The target was the S4 RNA-binding domain of tyrosine--tRNA ligase from Kineococcus radiotolerans.

Target sequence: VRLAQLFADTGLAPSLSGARRTIGEGGAYVNNIKLTDPEATLRDVQLLHGRYAVLRRGKKSLASVAV

Starting nanobody, numbered sequentially along the chain: DVQLVESGGGLVQPGGSLRLSCAASGRTSSIILMGWFRQAPGKEREFVVAISRDGVTIDAVSLEGRFTISRDNAKNTVYLQINSLRPEDTAVYYCASTTRRIVVLSGGGPDQFYWGQGTLVTVSS

In silico complex, binder last:
Amino acid sequence: VRLAQLFADTGLAPSLSGARRTIGEGGAYVNNIKLTDPEATLRDVQLLHGRYAVLRRGKKSLASVAV
Amino acid sequence: DVQLVESGGGLVQPGGSLRLSCAASGRTSSIILMGWFRQAPGKEREFVVAISRDGVTIDAVSLEGRFTISRDNAKNTVYLQINSLRPEDTAVYYCASTTRRIVVLSGGGPDQFYWGQGTLVTVSS
Repeated sequence: VRLAQLFADTGLAPSLSGARRTIGEGGAYVNNIKLTDPEATLRDVQLLHGRYAVLRRGKKSLASVAV
Repeated sequence: DVQLVESGGGLVQPGGSLRLSCAASGRTSSIILMGWFRQAPGKEREFVVAISRDGVTIDAVSLEGRFTISRDNAKNTVYLQINSLRPEDTAVYYCASTTRRIVVLSGGGPDQFYWGQGTLVTVSS
């Protein structure tokens, strides 16, 4: 699963293309690690306790994904 | 089919501390995340802190570590320790839980969560 799609699906970004742009600009984080590759997937991140990804856009927009 | 009961609110002076409790009952085995939101007068409800069943904590970045969540899984209860209270912390504090694997914490709709009735915290001299 692409992380950009998760940002779009949760509404943290308004669209898939908006999510890719946000990632490329350094405004998106998973588990407090800045994303830089707009094509990154869940396989590219370390999940908290092997199960949780905390998505963040900027300082205030948060979503939680349990795998 | 999850019920949440908050307790521990009250009147405190600035600089003080307070501990809130939230006990869950009903179909608690499917709860993935429990936590706290607050709503100050005239403002929108905002996320404060949450904890997963496995102990992963999620904090609102702006709260500067003054809010600490802990969980007693045997009692299906979460606790919120609020330190160094300020007048701007005055709000109704709501316990929330969700069984959803994907949930929006900031700006999401309230239908993602089960809610308690809230407990009032007033910070005033």

All structures and binding outcomes here were predicted from computed complexes, not measured.

## Candidate 1

The starting nanobody, the first reference, received S52→L in CDR2 and R101→Y and S106→E in CDR3. Binder S52 had rested against target Y52, R101 had packed against and hydrogen-bonded to target A66, and S106 had bonded to the backbone of target K60 and L62.

The candidate ranked worse, and no reliable binding orientation emerged. Disturbed hydrogen bonding along CDR3 was one possible cause, but the three mutations could not be separated.

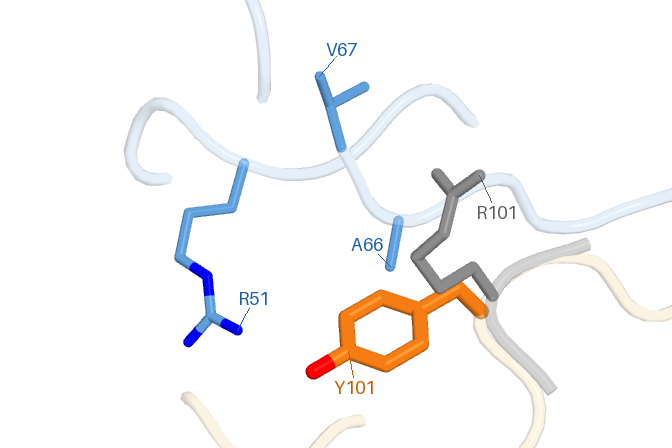
R101→Y near target R51, A66 and V67, with the old side chain in gray, the new one in orange and target residues in blue. Only one of the repeated predictions is pictured each time, with dashes for its possible hydrogen bonds; only those that persist from model to model count as bonds in the text.

## Candidate 2

I32→V and L33→I in CDR1 were combined with L105→D in CDR3. I32 had only grazed target Y52 and A66, and L33 target S64, whereas L105 had both packed against target L62 and paired with its backbone.

Predicted binding was far weaker, and the nanobody could not be placed with confidence. L105→D was the likeliest cause, since burying a carboxylate against a leucine strips away its water without offering a polar partner.

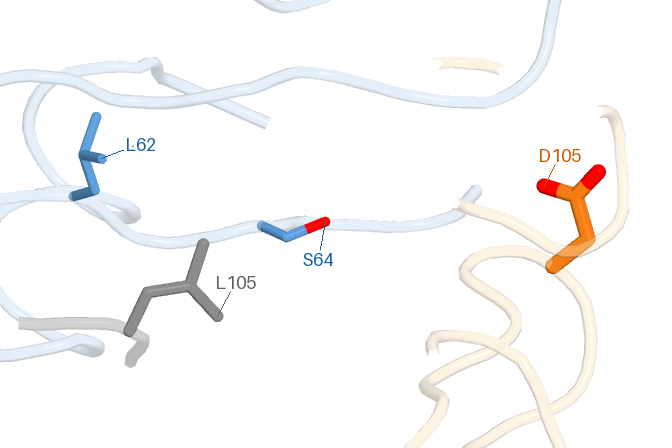
L105→D, overlaid on the reference pose, beside target L62 and S64.

## Candidate 3

L33→R put a charge at a position that had brushed target S64. L105→V shortened the side chain lying against target L62.

Together they were predicted to be very harmful, leaving no trustworthy complex. Valine might have been too short to cover target L62, or arginine too large and polar for position 33.

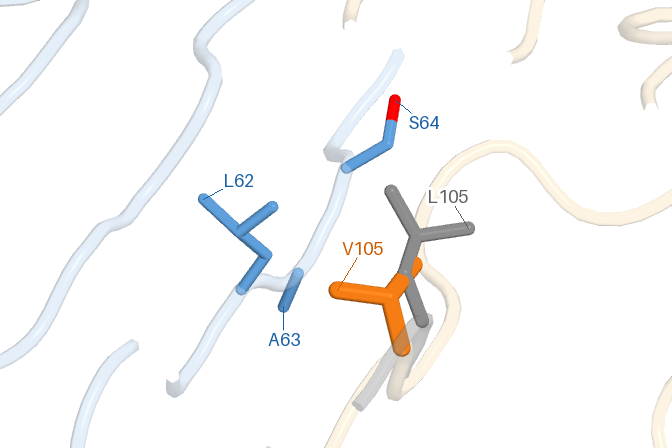
L105→V, superimposed on the reference pose, with target L62, A63 and S64.

## Candidate 4

Two aromatic rings were introduced, D59→F in CDR2 and V103→Y in CDR3. D59 had made only glancing contact with target L62, while the backbone of V103 had hydrogen-bonded to that of target S64.

This candidate ranked far worse, and its position on the target was uncertain. Backbone pairing requires two chains to lie close together, so a bulky ring at 103 could have interfered, although D59→F might also have contributed.

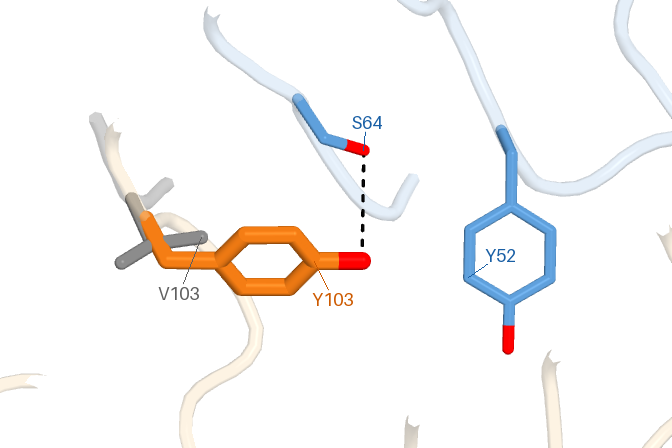
V103→Y with target Y52 and S64.

## Candidate 5

V56→A trimmed a CDR2 residue that had packed against target L48, H49 and Y52. S106→T added a methyl group to the serine bonded to the backbone of target K60 and L62.

The pair was predicted to bind more tightly, and both mutations entered the reference. A56 kept target H49 and Y52 but gave up L48. T106 lost the bond to target K60, packed against S61 and made a further hydrogen bond to the L62 backbone, while binder L105 now reached target A63. Threonine favors extended backbones and may have steadied this stretch, though its effect was not isolated.

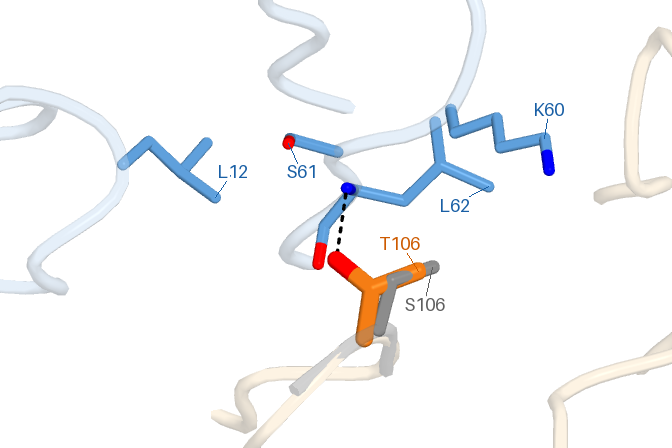
S106→T among target L12, K60, S61 and L62.

## Candidate 6

R101→V, I102→L and T106→A all fell in CDR3. R101 had paired with and packed against target A66, close to the like charge of target R51. I102 had leaned on target V65, and T106 had engaged target S61 and L62.

The ranking was far worse, with no dependable model of the complex. Any relief of charge repulsion was apparently outweighed, perhaps by the loss of the threonine side chain or by altered packing at 101 and 102.

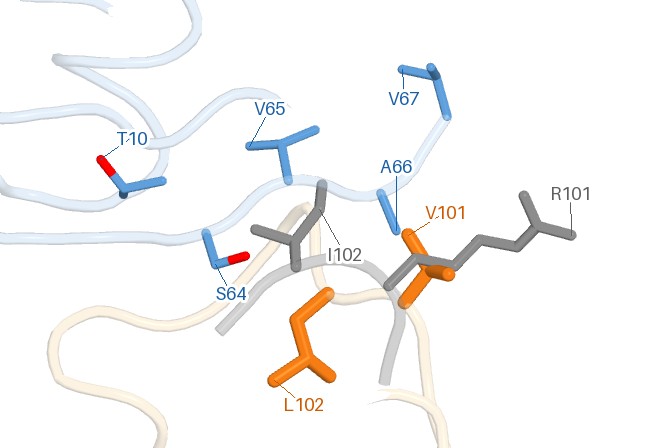
R101→V and I102→L, laid over the reference pose, with target T10, S64, V65, A66 and V67.

## Candidate 7

This candidate carried L33→N, R101→I and L105→M. L33 had scarcely reached target S64, R101 had held target A66, and L105 had covered target L62 and A63.

It was predicted to bind much more weakly, and its contacts were too uncertain to read. Isoleucine lacks the reach and side-chain hydrogen bonding of arginine, and methionine is more flexible than leucine. Either difference, or the new polarity at 33, could have mattered.

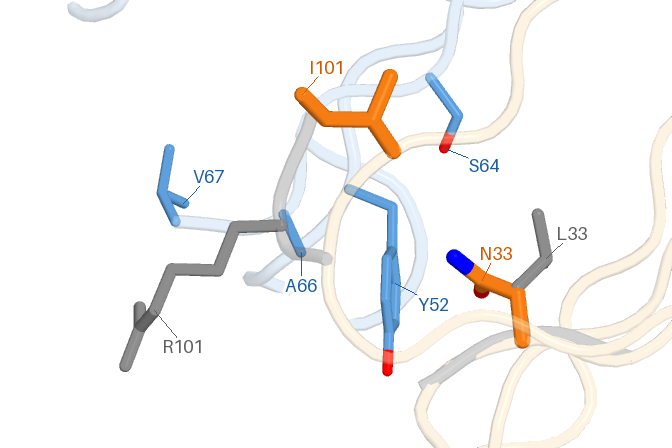
R101→I and L33→N, overlaid on the reference pose, near target Y52, S64, A66 and V67.

## Candidate 8

A56→K and R101→K placed lysines in two loops. A56 had sat against target H49 and Y52, and R101 against target A66, near target R51.

The combination ranked far worse and yielded no convincing pose. Keeping a positive charge at 101 was therefore not enough in this pairing. The charge at 56 may have suited its largely aromatic surroundings poorly, or lysine may have been an inadequate substitute for arginine.

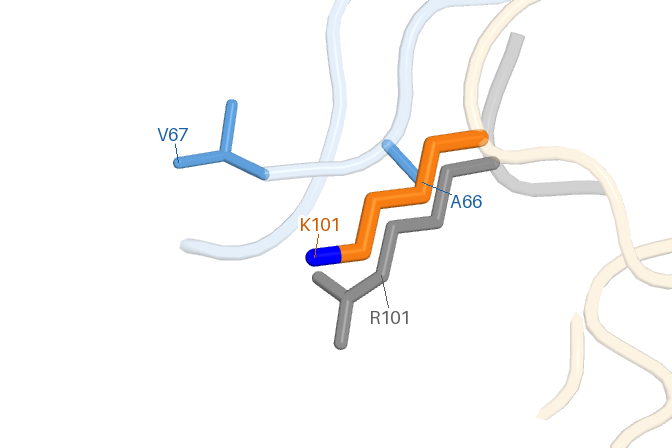
R101→K next to target A66 and V67.

## Candidate 9

S52→G removed the binder side chain that had touched target Y52. V103→I enlarged the residue paired with the backbone of target S64.

These mutations were predicted to be harmful. I103 kept the backbone bond and added packing against target S64, but G52 hardly reached target Y52. Binder D54 lost its backbone hydrogen bond to target H49 and its packing against target Y52, and R101 stopped packing against target A66. A looser hold around the target tyrosine probably outweighed the gain at 103.

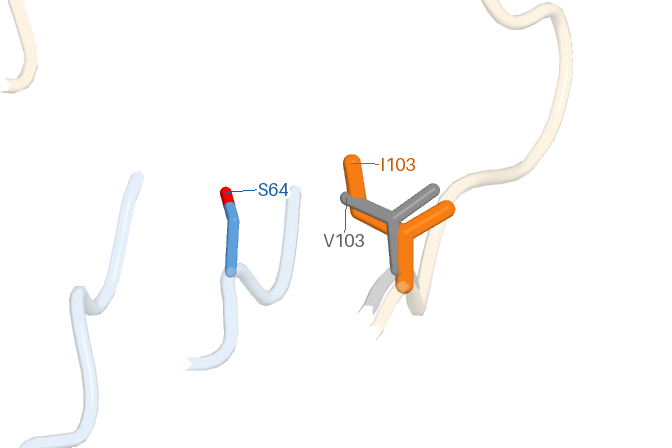
V103→I beside target S64.

## Candidate 10

R53→W and A56→W put two tryptophans into CDR2. R53 had only skimmed target Y52, while A56 had packed against target H49 and Y52.

The candidate ranked worse. W56 spread across target L48, H49, Y52 and V54, but W53 found no lasting partner, and binder D54 lost its backbone bond to target H49. The large rings may have displaced the loop, buying broader contact at the price of a poorer fit.

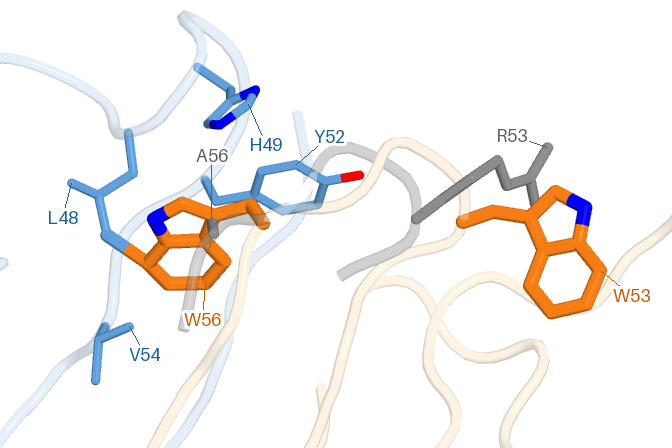
A56→W and R53→W with target L48, H49, Y52 and V54.

## Candidate 11

I31→T changed a CDR1 residue with no persistent target contact. A56→L lengthened the side chain facing target H49 and Y52.

The two were predicted to be helpful and were carried forward as the new reference. L56 reached target L48 as well as H49 and Y52, T31 stayed off the target, and binder L105 lost its packing against target A63. Leucine plausibly filled the patch without the bulk of tryptophan, though an indirect benefit from T31 remained possible.

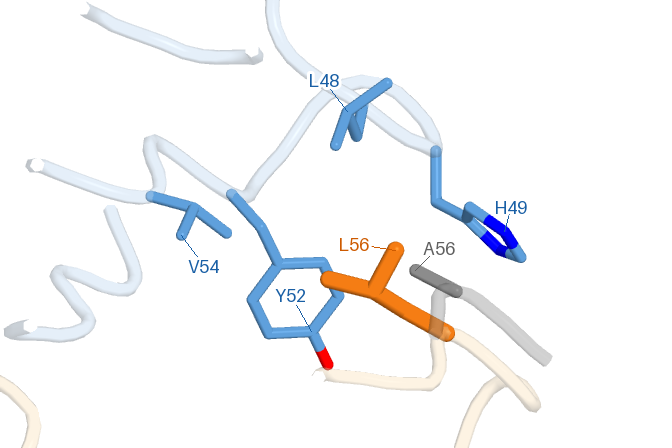
A56→L near target L48, H49, Y52 and V54.

## Candidate 12

I32→A, L56→V and R101→Y altered all three CDRs. I32 had lightly touched target R51, Y52 and A66. L56 had covered target L48, H49 and Y52, and R101 had paired with and packed against target A66.

Binding was predicted to be far weaker, and no reliable arrangement was found. Valine at 56 had been accommodated in the starting design, so suspicion fell more on the shortened residue 32 and on R101→Y, which had also appeared in candidate 1.

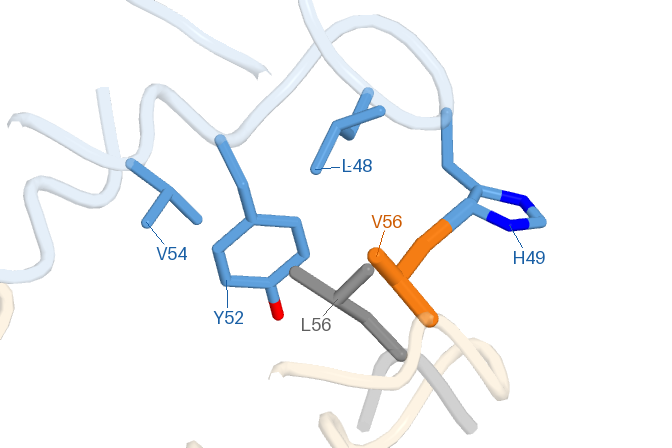
L56→V with target L48, H49, Y52 and V54.

## Candidate 13

I32→L reshaped the residue grazing target R51, Y52 and A66. L56→A cut back the side chain lying on target L48, H49 and Y52.

This pair ranked far worse. A56 touched target L48 and H49 but no longer Y52, L32 remained marginal, and binder T106 gained a bond to the backbone of target K60. Reduced coverage of target Y52 may have contributed, but these modest shifts did not explain the size of the drop.

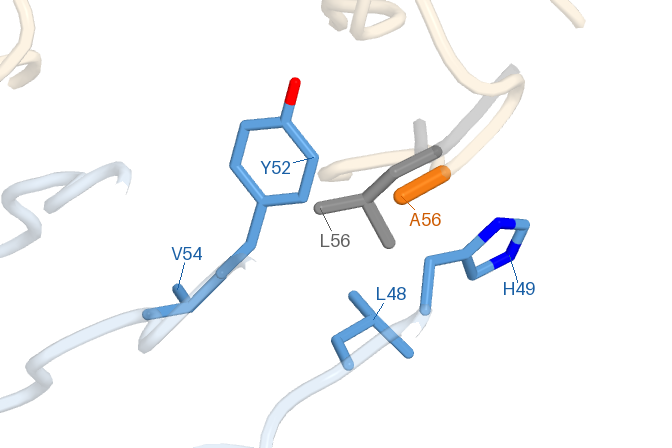
L56→A beside target L48, H49, Y52 and V54.

## Candidate 14

S52→Y, L56→A and T57→I were made together in CDR2. Binder S52 had contacted target Y52, L56 had packed against target L48, H49 and Y52, and T57 had had no stable partner on the target.

The candidate was predicted to bind more tightly and became the reference, with all three mutations. Binder Y52 packed against target Y52 and V54 and hydrogen-bonded to target S64. A56 touched target H49 and Y52, I57 made no lasting contact, and binder D54 exchanged its backbone bond to target H49 for another hydrogen bond to that residue.

The tyrosine was the most plausible source of the gain, offering a ring to the nonpolar surface and a hydroxyl to the serine. It may also have made a large residue at 56 unnecessary, but it was not tested alone.

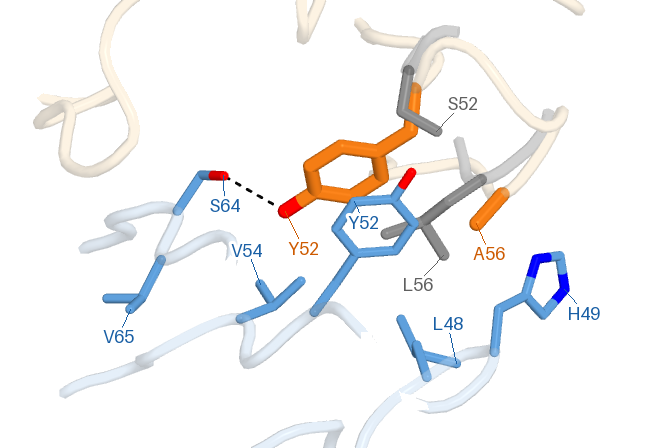
L56→A and S52→Y among target L48, H49, Y52, V54, S64 and V65.

## Candidate 15

I32→L was paired with G109→N in CDR3. In this reference I32 had just brushed target A66, and G109 had made no consistent contact.

The mutations were predicted to be harmless but brought no clear gain, so the reference stood. Neither new residue engaged the target steadily. This tolerance suggested that the drop in candidate 13 had depended on L56→A or on that sequence background.

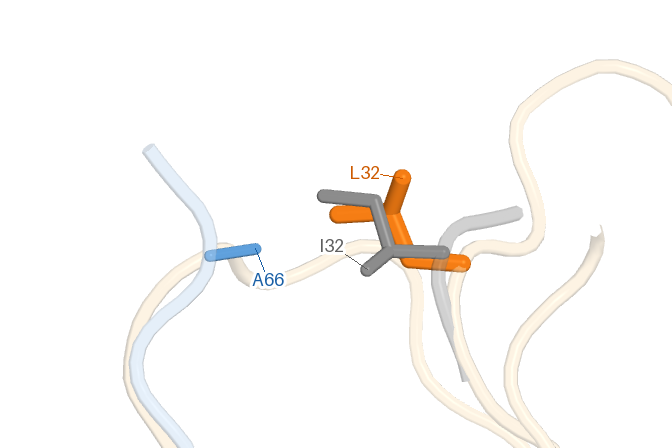
I32→L near target A66.

## Candidate 16

The mutations here were A56→G, I58→D and L105→Y. Each old side chain had supplied nonpolar packing: A56 against target H49 and Y52, I58 against target V54, and L105 against target L62.

Much weaker binding was predicted, without a credible pose. Glycine removed a side chain, aspartate brought charge to a hydrophobic contact, and tyrosine added bulk beside a backbone pairing. Any of these could have been responsible.

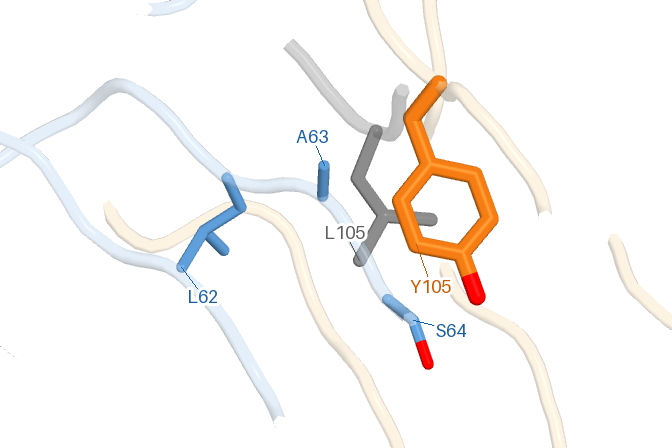
L105→Y with target L62, A63 and S64.

## Candidate 17

I32→L and R53→G changed two peripheral residues, which had faintly touched target A66 and Y52 respectively.

The ranking was essentially unchanged, and neither mutation was kept. L32 grazed target R51 and A66, and G53 had no regular contact. Binder D54 lost its salt bridge to target R51, while R101 gained a hydrogen bond to the backbone of target V67, changes that may have offset each other.

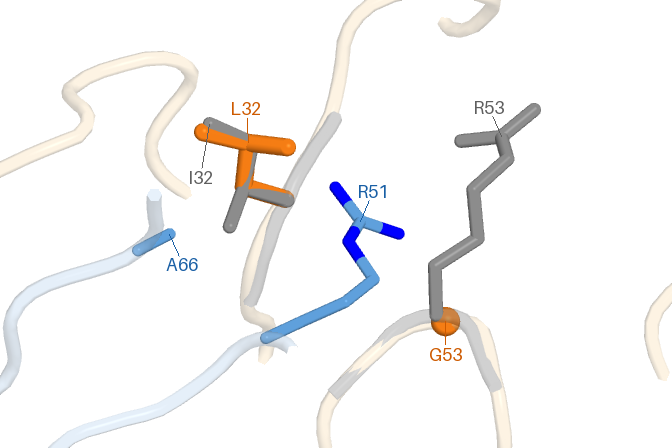
I32→L and R53→G with target R51 and A66.

## Candidate 18

R53→G was combined with T98→S in CDR3. R53 had lain at the fringe of target Y52, and T98 had not steadily touched the target.

This pair was predicted to be harmless, ranking about level with the reference, which was retained. G53 skimmed target Y52 and S98 stayed out of the interface, suggesting that neither original side chain contributed much.

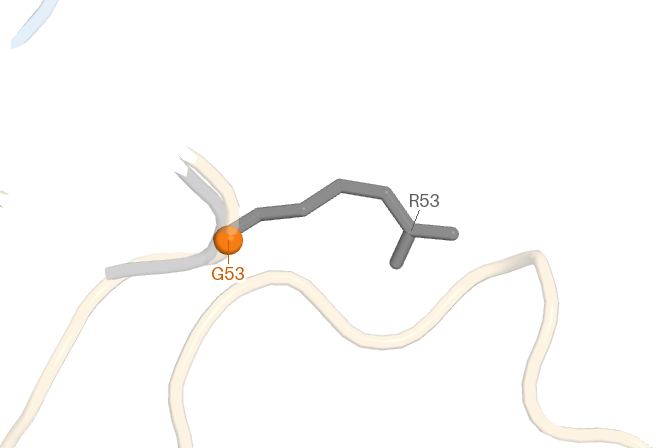
R53→G, with no target residue close enough to be drawn.

## Candidate 19

The binder received Y52→D, R101→K and G109→N. Its Y52 had packed against target Y52 and V54 and bonded to target S64. R101 had packed against and hydrogen-bonded to target A66, and G109 had lacked a steady contact.

The candidate ranked far worse. D52 still touched target Y52 and hydrogen-bonded to it, but lost target V54 and S64. K101 kept the backbone pairing and packing with target A66 without arginine's additional bond, and N109 remained uninvolved. Binder F47 lost target L62, and D54 lost target H49. New contacts from I58 to target Y52 and from T106 to target K60 did not compensate. Since G109→N had been tolerated in candidate 15, the changes at 52 and 101 were the likelier causes.

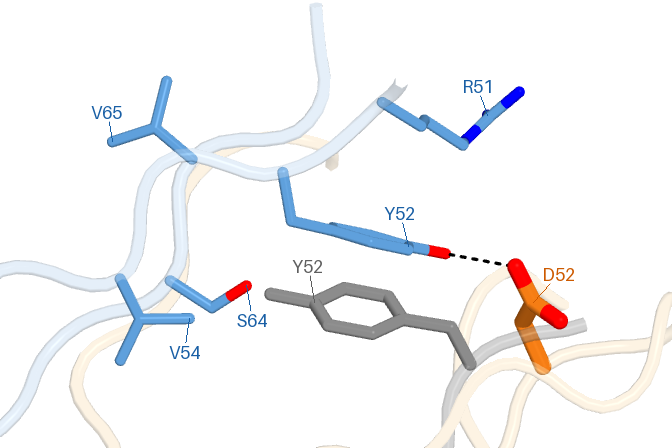
Binder Y52→D among target R51, Y52, V54, S64 and V65.

## What the predictions favored

The best design was candidate 14, which ranked far better than the start and differed from it by I31→T, S52→Y, V56→A, T57→I and S106→T.

Final sequence: DVQLVESGGGLVQPGGSLRLSCAASGRTSSTILMGWFRQAPGKEREFVVAIYRDGAIIDAVSLEGRFTISRDNAKNTVYLQINSLRPEDTAVYYCASTTRRIVVLTGGGPDQFYWGQGTLVTVSS

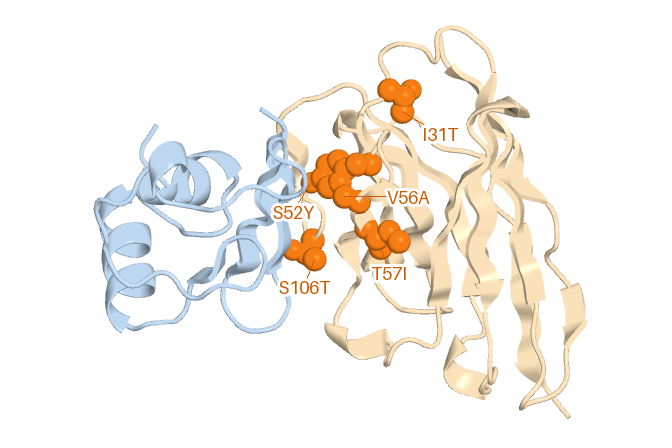
The whole final complex, with the target in pale blue, the binder in pale orange and side chains that differ from the start as orange spheres.

The predictions favored a CDR3 running alongside a target strand, with the backbone of R101 paired to target A66, V103 to target S64, and L105 and T106 to target L62. The preferred side chains were arginine at 101, aliphatic residues from 102 to 105, and threonine at 106. Among them, I102 covered target V65, V104 target T10, and L105, together with framework F47, target L62.

In CDR2, the best model had a tyrosine at 52 spanning target Y52, V54 and S64, an aspartate at 54 engaging target H49, R51 and Y52, and an isoleucine at 58 against target V54. Position 56 suited alanine or leucine, depending on the surrounding sequence. Positions 53, 98 and 109 showed room for change.

The predictions argued against new charges at 56, 58 or 105, glycine or aspartate at 52, and bulky rings at 56, 103 or 105, although each was tested only alongside other mutations. Every candidate that replaced R101, V103 or L105 ranked worse, so the favored approach was to preserve that CDR3 core and fit CDR2 closely around target Y52.